Fitting a nanobody to an aromatic site on a glyoxalase

The site on this glyoxalase from Actinomycetes posed a mixed chemical problem. Its strands carried tryptophan, tyrosine and phenylalanine rings among glutamates and asparagines. Covering rings with nonpolar side chains is generally favorable, but any polar group buried along the way needs a hydrogen bond to replace those it made with water.

Target sequence: MASPARGKVTWFELASSDVARAAEFYGELFGWEFNGDVDIYLAASPVEGGIAGGIIPATPDVGSYATFGVEVDDVDDTYARALDKGATSVVAPTDNPGGVRSAYLRDADGSLFAIYRFGASSS

Starting nanobody: EVQLVESGGRLVRTGGSLRLSCAASGFTFSAFYMGWFRQAPGKEREVVAAINPSGDSTWHADFVKGRFTISRDNAKNTVYLQMNSLKPEDTAVYYCAAFGFTIRGADFDYWGQGTQVTVSS

Computed backbone of the complex, before any changes:
Amino acid sequence: MASPARGKVTWFELASSDVARAAEFYGELFGWEFNGDVDIYLAASPVEGGIAGGIIPATPDVGSYATFGVEVDDVDDTYARALDKGATSVVAPTDNPGGVRSAYLRDADGSLFAIYRFGASSS
Amino acid sequence: EVQLVESGGRLVRTGGSLRLSCAASGFTFSAFYMGWFRQAPGKEREVVAAINPSGDSTWHADFVKGRFTISRDNAKNTVYLQMNSLKPEDTAVYYCAAFGFTIRGADFDYWGQGTQVTVSS
């Protein structure tokens, strides 16, 4: 039986100004295979013992990044507690299609991270 | 070529049960969130249930909680929807879909062609 998420990093995410070029780079460097519609999202296949992730287009507001996602029991509670501990908001908690609720923050030193949950709704 | 092929939809009576399957190929199934959607005539498509890549976290819409269960078998590249206590309002075409999440929200990358579920009185 899998344990509840206890701060596990379960997702990685890259934002790139040139998604196709980034996919070629990581494919050549690490042998990653990418799948998906070339519209706006390429999923990197997890390797044994690794985690899943993907590459998205960078936006002007956030720019390019490499970050990680932690699946949490309650995104709104974790977000509020992160702010109380000196984090700043990048994307406030948002319900996304497919039952995913997520938020993005920077810690007090400016490092970006994400928290998410699907199936969890505070509203 | 990416394919999601739903099967198992049919006519059932109110109170009955049905299990839908969705066979996936042409992409790294274990890297994707999977979901079931439905669309009744004259209504917008709505998400029914979703499951994370490892299969250890699931989500179900309130209108199906306690009645429907999503699951997956990564060894068989298959996602399932067990439907119990069916009601006439569950009548719809059911679609399997694969998606990811991003800072700009989840977007569904692949869709199946759908399987018809009809629940009679």

The complexes were computer models, and every outcome was predicted from them rather than measured. Numbering runs sequentially along each chain, without an antibody scheme.

At the start, all three of the binder's recognition loops, CDR1, CDR2 and CDR3, touched the target. Each variant was made from the running best, initially the starting nanobody, and compared with it.

1. W59->Y changed a CDR2 tryptophan that rested on target G99 and G119. The variant came out behind in the prediction and was set aside. It had no reliable pose, so its contacts were unknown. Glycines leave the backbone exposed, and a broad indole may have covered that flat surface better than tyrosine could.

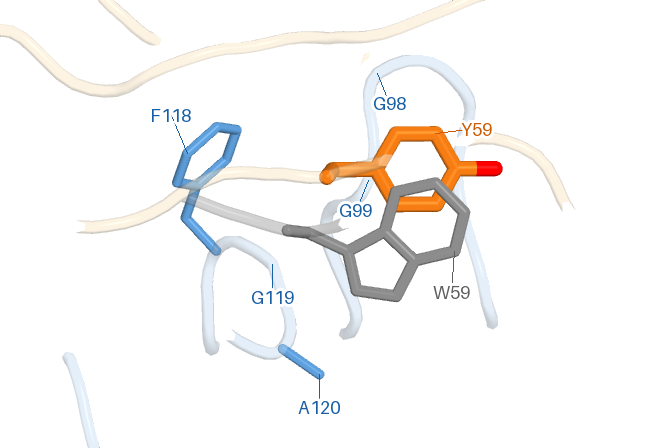
W59->Y near target G99, F118 and G119, with the old side chain in gray, the new one in orange and target residues in blue. These views use one predicted model apiece and draw its polar contacts as dashes; some don't hold up in repeat predictions, and the text doesn't count them.

2. I103->V + G105->D altered CDR3, where the isoleucine lay against target Y104 and the glycine grazed target N96. The prediction put this pair behind the start, and the model could not place it with confidence. Either the shorter nonpolar side chain or the added charge could have been responsible.

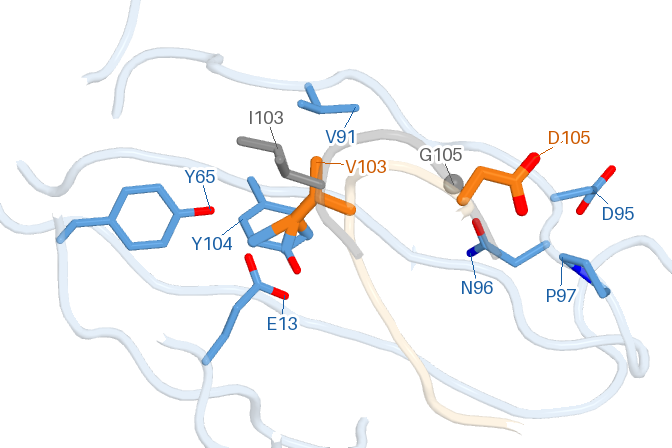
I103->V + G105->D, shown with target E13, V91, N96 and Y104.

3. D107->E lengthened an acidic CDR3 residue that had no consistent contact with the target. It came out ahead in the prediction and became the running best. The glutamate rested against target Y41, probably reached through its extra methylene. Binder T102 now met target E13, the backbone of binder I103 hydrogen-bonded to that same residue, and binder W59 added target G98, while binder A31 lost its hold on target P46.

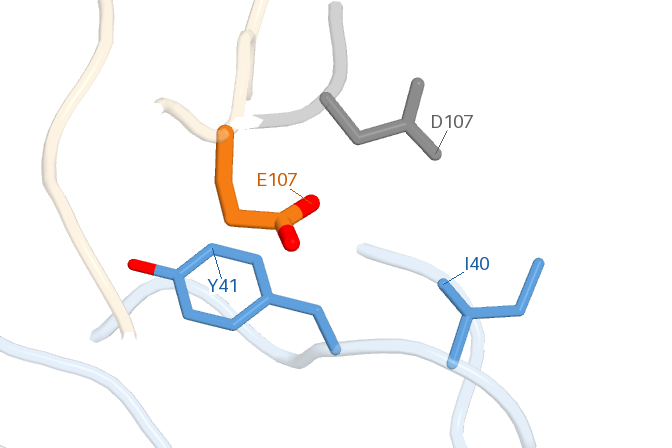
D107->E beside target I40 and Y41.

4. F101->Y + A106->L enlarged two CDR3 residues. The phenylalanine had sat against target W11 and V100, and the alanine had brushed target N96 and P97. This variant fell far behind in the prediction. The tyrosine added target F118 and the leucine only skimmed target P97, but the pose moved, and binder T102 and I103 lost target E13. Added bulk may have displaced the loop, though this pairing could not assign blame.

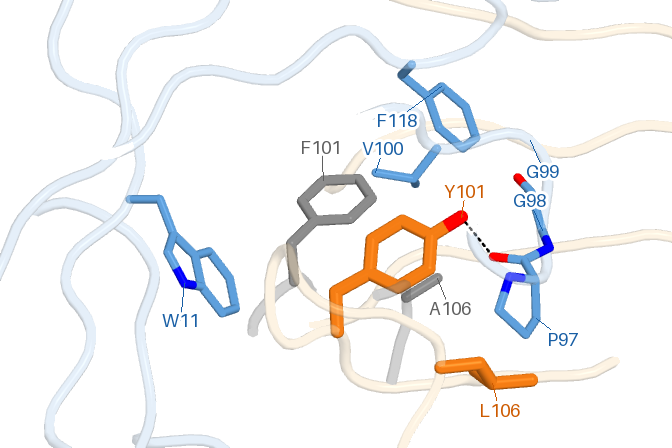
F101->Y + A106->L among target W11, P97, V100 and F118.

5. T102->S removed a methyl group from a CDR3 residue nestled among target E13, Y41 and I56. In the prediction, it finished behind the running best. Serine kept the latter two contacts and made a backbone hydrogen bond to target Y104, but no longer pressed against E13. The methyl probably filled useful space.

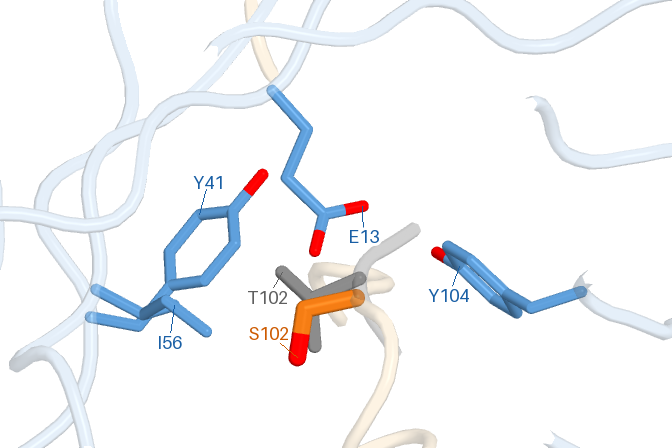
T102->S with target E13, Y41, I56 and Y104.

6. F101->P replaced the binder ring lying against target W11 and V100. The result was far behind in the prediction, with no trustworthy pose. Proline lacks an aromatic face, restricts the backbone and has no amide hydrogen, any of which might have upset the loop's fit.

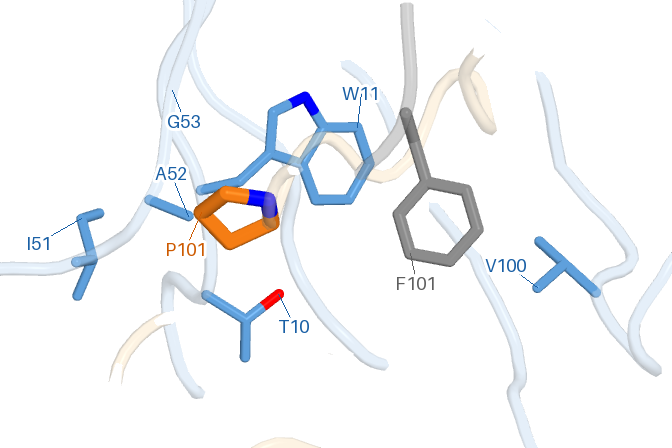
F101->P laid onto the earlier design's pose, near target T10, W11 and V100.

7. G105->S added a small side chain where CDR3 lightly touched target N96. It came out far behind in the prediction, and no dependable pose emerged. Such a faint contact did not explain the loss. The loop may have needed backbone angles or tight clearance that suited glycine.

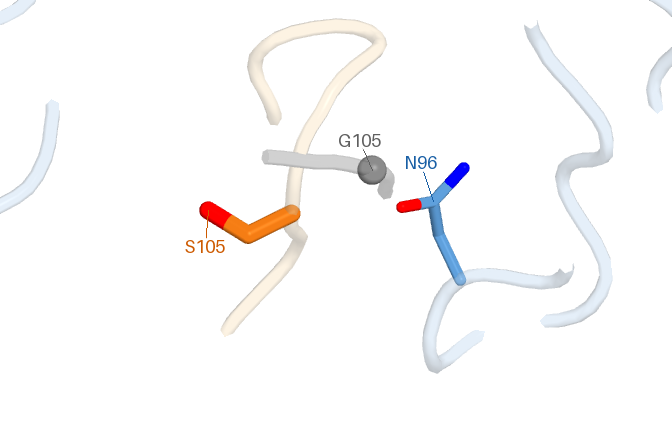
G105->S next to target N96.

8. A31->Y put a large ring in CDR1, where alanine had just reached target A52. The prediction placed it behind the running best. The binder settled differently, and the tyrosine found no lasting partner, suggesting that the ring was hard to accommodate in the previous orientation.

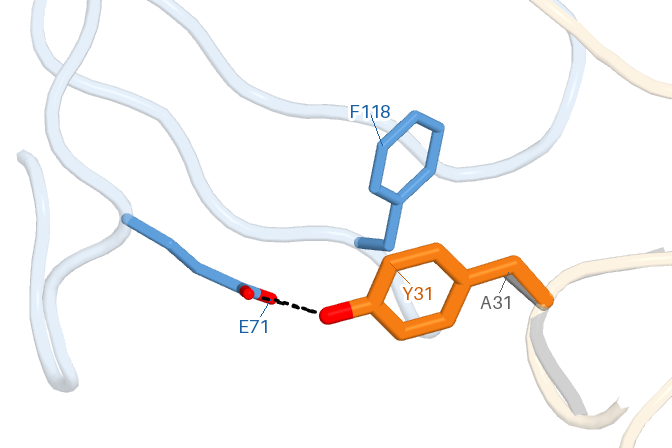
A31->Y with target E71 and F118, the old binder laid onto the new pose.

9. W59->L substituted a branched side chain for the binder indole spanning target G98, G99, F118 and G119. This variant landed far behind in the prediction. Leucine kept only a glancing contact with target G99. The pose changed too, with binder T102 and I103 leaving target E13 for W11. Losing a flat ring in CDR2 apparently unsettled CDR3 as well.

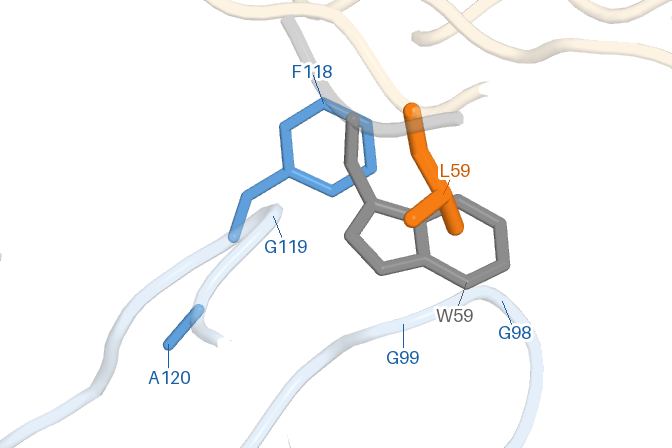
W59->L facing target G98, G99, F118 and G119.

10. W59->H + Y110->S changed that same tryptophan, spread over target G98, G99, F118 and G119, and a CDR3 tyrosine that skimmed target N35. The pair came out ahead in the prediction, and both swaps joined E107 in the running best. Histidine retained target G99 and F118, while serine still skimmed N35. Elsewhere, binder V2 gained target N35, and binder T28 and A31 gained target P46. The smaller side chains may have let that edge of the binder settle closer, but neither swap could be credited separately.

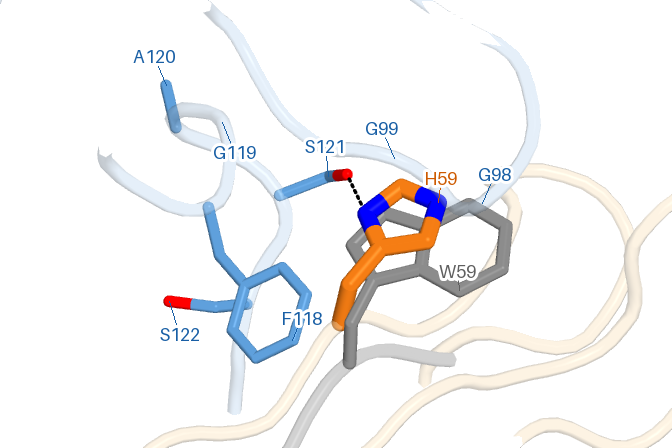
The W59->H swap, with target G98, G99 and F118 through S122.

11. F101->Y, this time alone, added a hydroxyl to a binder residue that contacted target V100 and Y116 and hydrogen-bonded through its backbone to target W11. The prediction left it far behind the running best. Tyrosine gained target F118 but lost the W11 bond, and in the altered pose binder T28 lost hydrogen bonds to target S45 and P46. The site seemed to lack room or a polar partner for the hydroxyl.

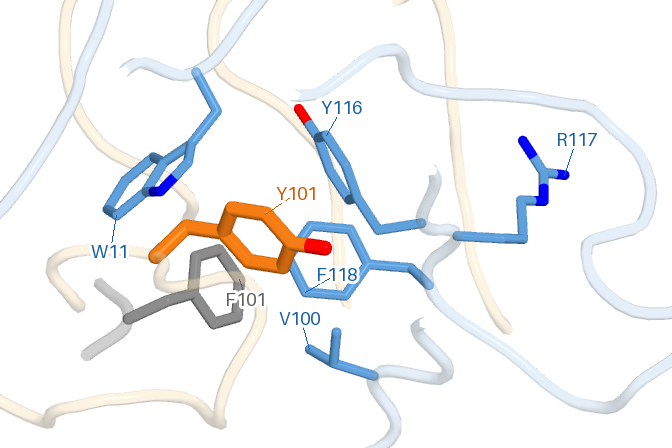
F101->Y among target W11, V100, Y116 and F118, the old binder laid onto the new pose.

12. F32->T + G105->S changed a CDR1 ring surrounded by target W11, A43, S45 and A52, along with the CDR3 glycine near target N96. The variant ended far behind in the prediction and could not be positioned reliably. Because G105->S had already been costly alone, the effect of losing the ring remained uncertain.

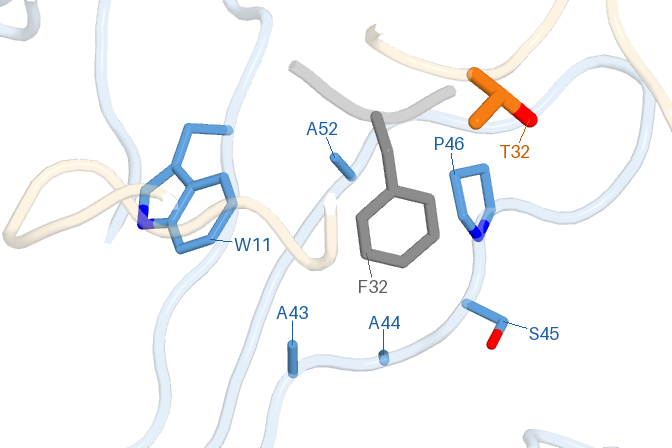
The F32->T swap, with target W11, A43, S45 and A52.

13. T102->V + I103->L altered neighbors in CDR3. The threonine had touched target E13, Y41 and I56, and the isoleucine target V91 and Y104. Both backbones hydrogen-bonded to target Y104, and the isoleucine's also to E13. Together the swaps came out far behind in the prediction, without a credible pose. Valine resembles threonine in shape but lacks its hydroxyl, which may have mattered beside a glutamate, although the leucine could also have contributed.

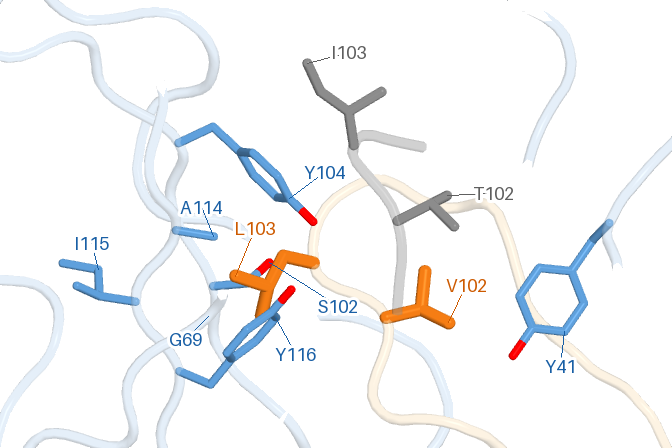
T102->V + I103->L laid onto the earlier design's pose, near target Y41, Y104 and Y116.

14. S57->N + R104->G replaced a CDR2 serine resting on target F118 and a CDR3 arginine that lay along target I56 and hydrogen-bonded to the backbone of target I40. In the prediction this pair fell far behind, and its placement was unresolved. Glycine could not supply the arginine's reach and may have loosened the loop, but the bulkier asparagine was an equally untested suspect.

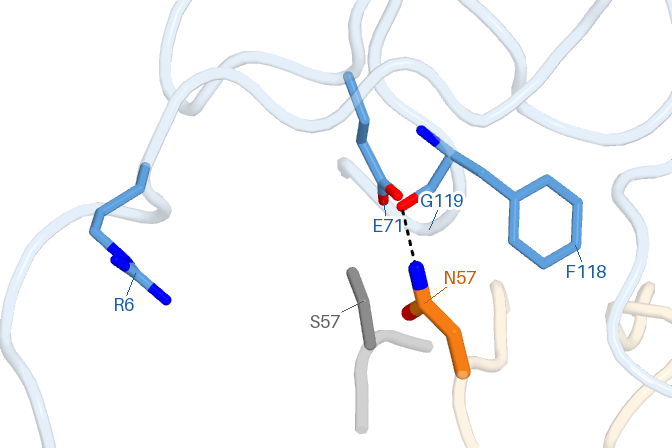
The S57->N swap, with target R6, E71, F118 and G119.

15. G100->F + F101->V effectively moved a CDR3 ring back one position. The glycine had brushed target W11 and Y41, while the phenylalanine met target V100 and Y116 and made a backbone hydrogen bond to W11. The variant came out behind in the prediction. The new ring found target I40 and Y41, valine kept only target V100, and the binder shifted, losing hydrogen bonds from its T28. The relocated ring may have partly compensated for the missing one.

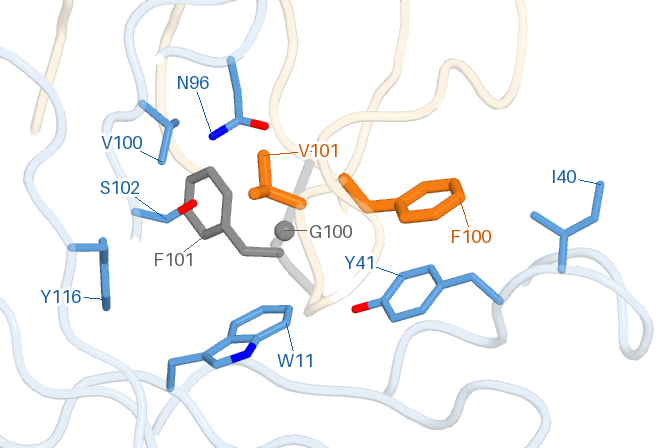
G100->F + F101->V amid target W11, I40, Y41, V100 and Y116.

16. I103->L moved the branch point of a binder side chain lying against target V91 and Y104. The prediction ranked it behind the running best. Leucine kept those contacts and the backbone hydrogen bonds to target E13 and Y104, and added target V62, so local contacts did not explain the result. Farther away, binder Y33 gained target Y116, but binder F32 lost target W11 and binder D109 lost target Y41, hinting at a subtle change in seating.

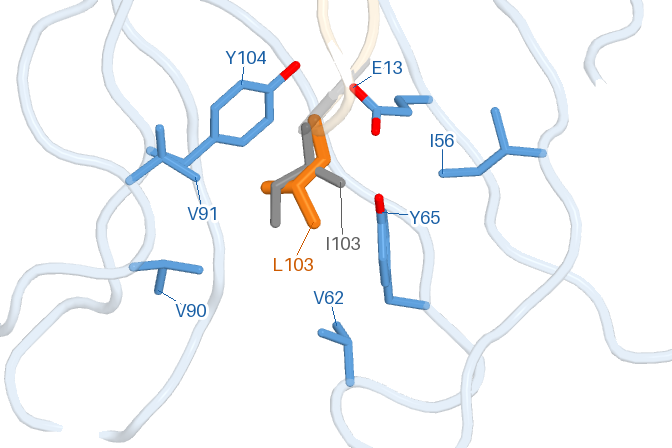
I103->L with target E13, V62, V91 and Y104.

17. F101->G removed the binder side chain that met target V100 and Y116, at the position whose backbone bonded to target W11. It came out far behind in the prediction, and the model settled on no convincing pose. An unfilled nonpolar space and a floppier loop were plausible causes.

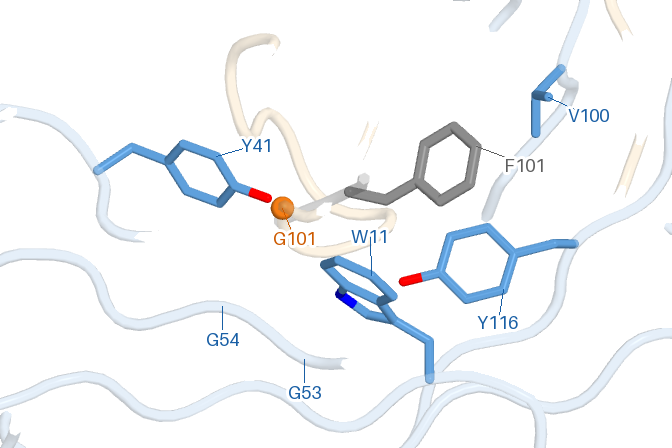
F101->G laid onto the earlier design's pose, near target W11, V100 and Y116.

The best design overall was variant 10, carrying W59->H + D107->E + Y110->S. It came out far ahead of the start in the prediction, and its interface was modeled with moderate confidence.

Final sequence: EVQLVESGGRLVRTGGSLRLSCAASGFTFSAFYMGWFRQAPGKEREVVAAINPSGDSTHHADFVKGRFTISRDNAKNTVYLQMNSLKPEDTAVYYCAAFGFTIRGAEFDSWGQGTQVTVSS

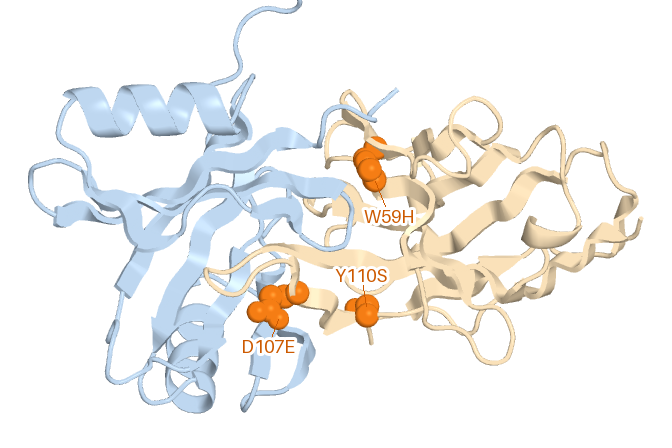
The whole final complex, with the target in pale blue, the binder in pale orange and side chains that differ from the start as orange spheres.

The predictions favored an interface centered on a closely fitted CDR3. That meant phenylalanine at binder position 101 against target V100 and Y116, threonine at 102 among target E13, Y41 and I56, and isoleucine at 103 against target V91 and Y104. The backbone of this stretch supplied hydrogen bonds to target W11, E13 and Y104. Glycine was preferred at binder position 105, and at 107 a glutamate long enough to reach target Y41.

Around that center, the favored design had a flat ring at binder position 59 over target G99 and F118, specifically histidine when paired with serine at 110. Binder Y33, N52 and S57 also gathered around target F118, binder F32 lay against target W11, and binder T28, R104 and D109 added hydrogen bonds, though none of these was tested alone. The predictions argued against adding a hydroxyl or removing the ring at binder position 101, and against serine at 102 or 105, leucine at 59 or 103, and tyrosine at 31 or 59. A new local contact tended not to pay when established ones were lost elsewhere.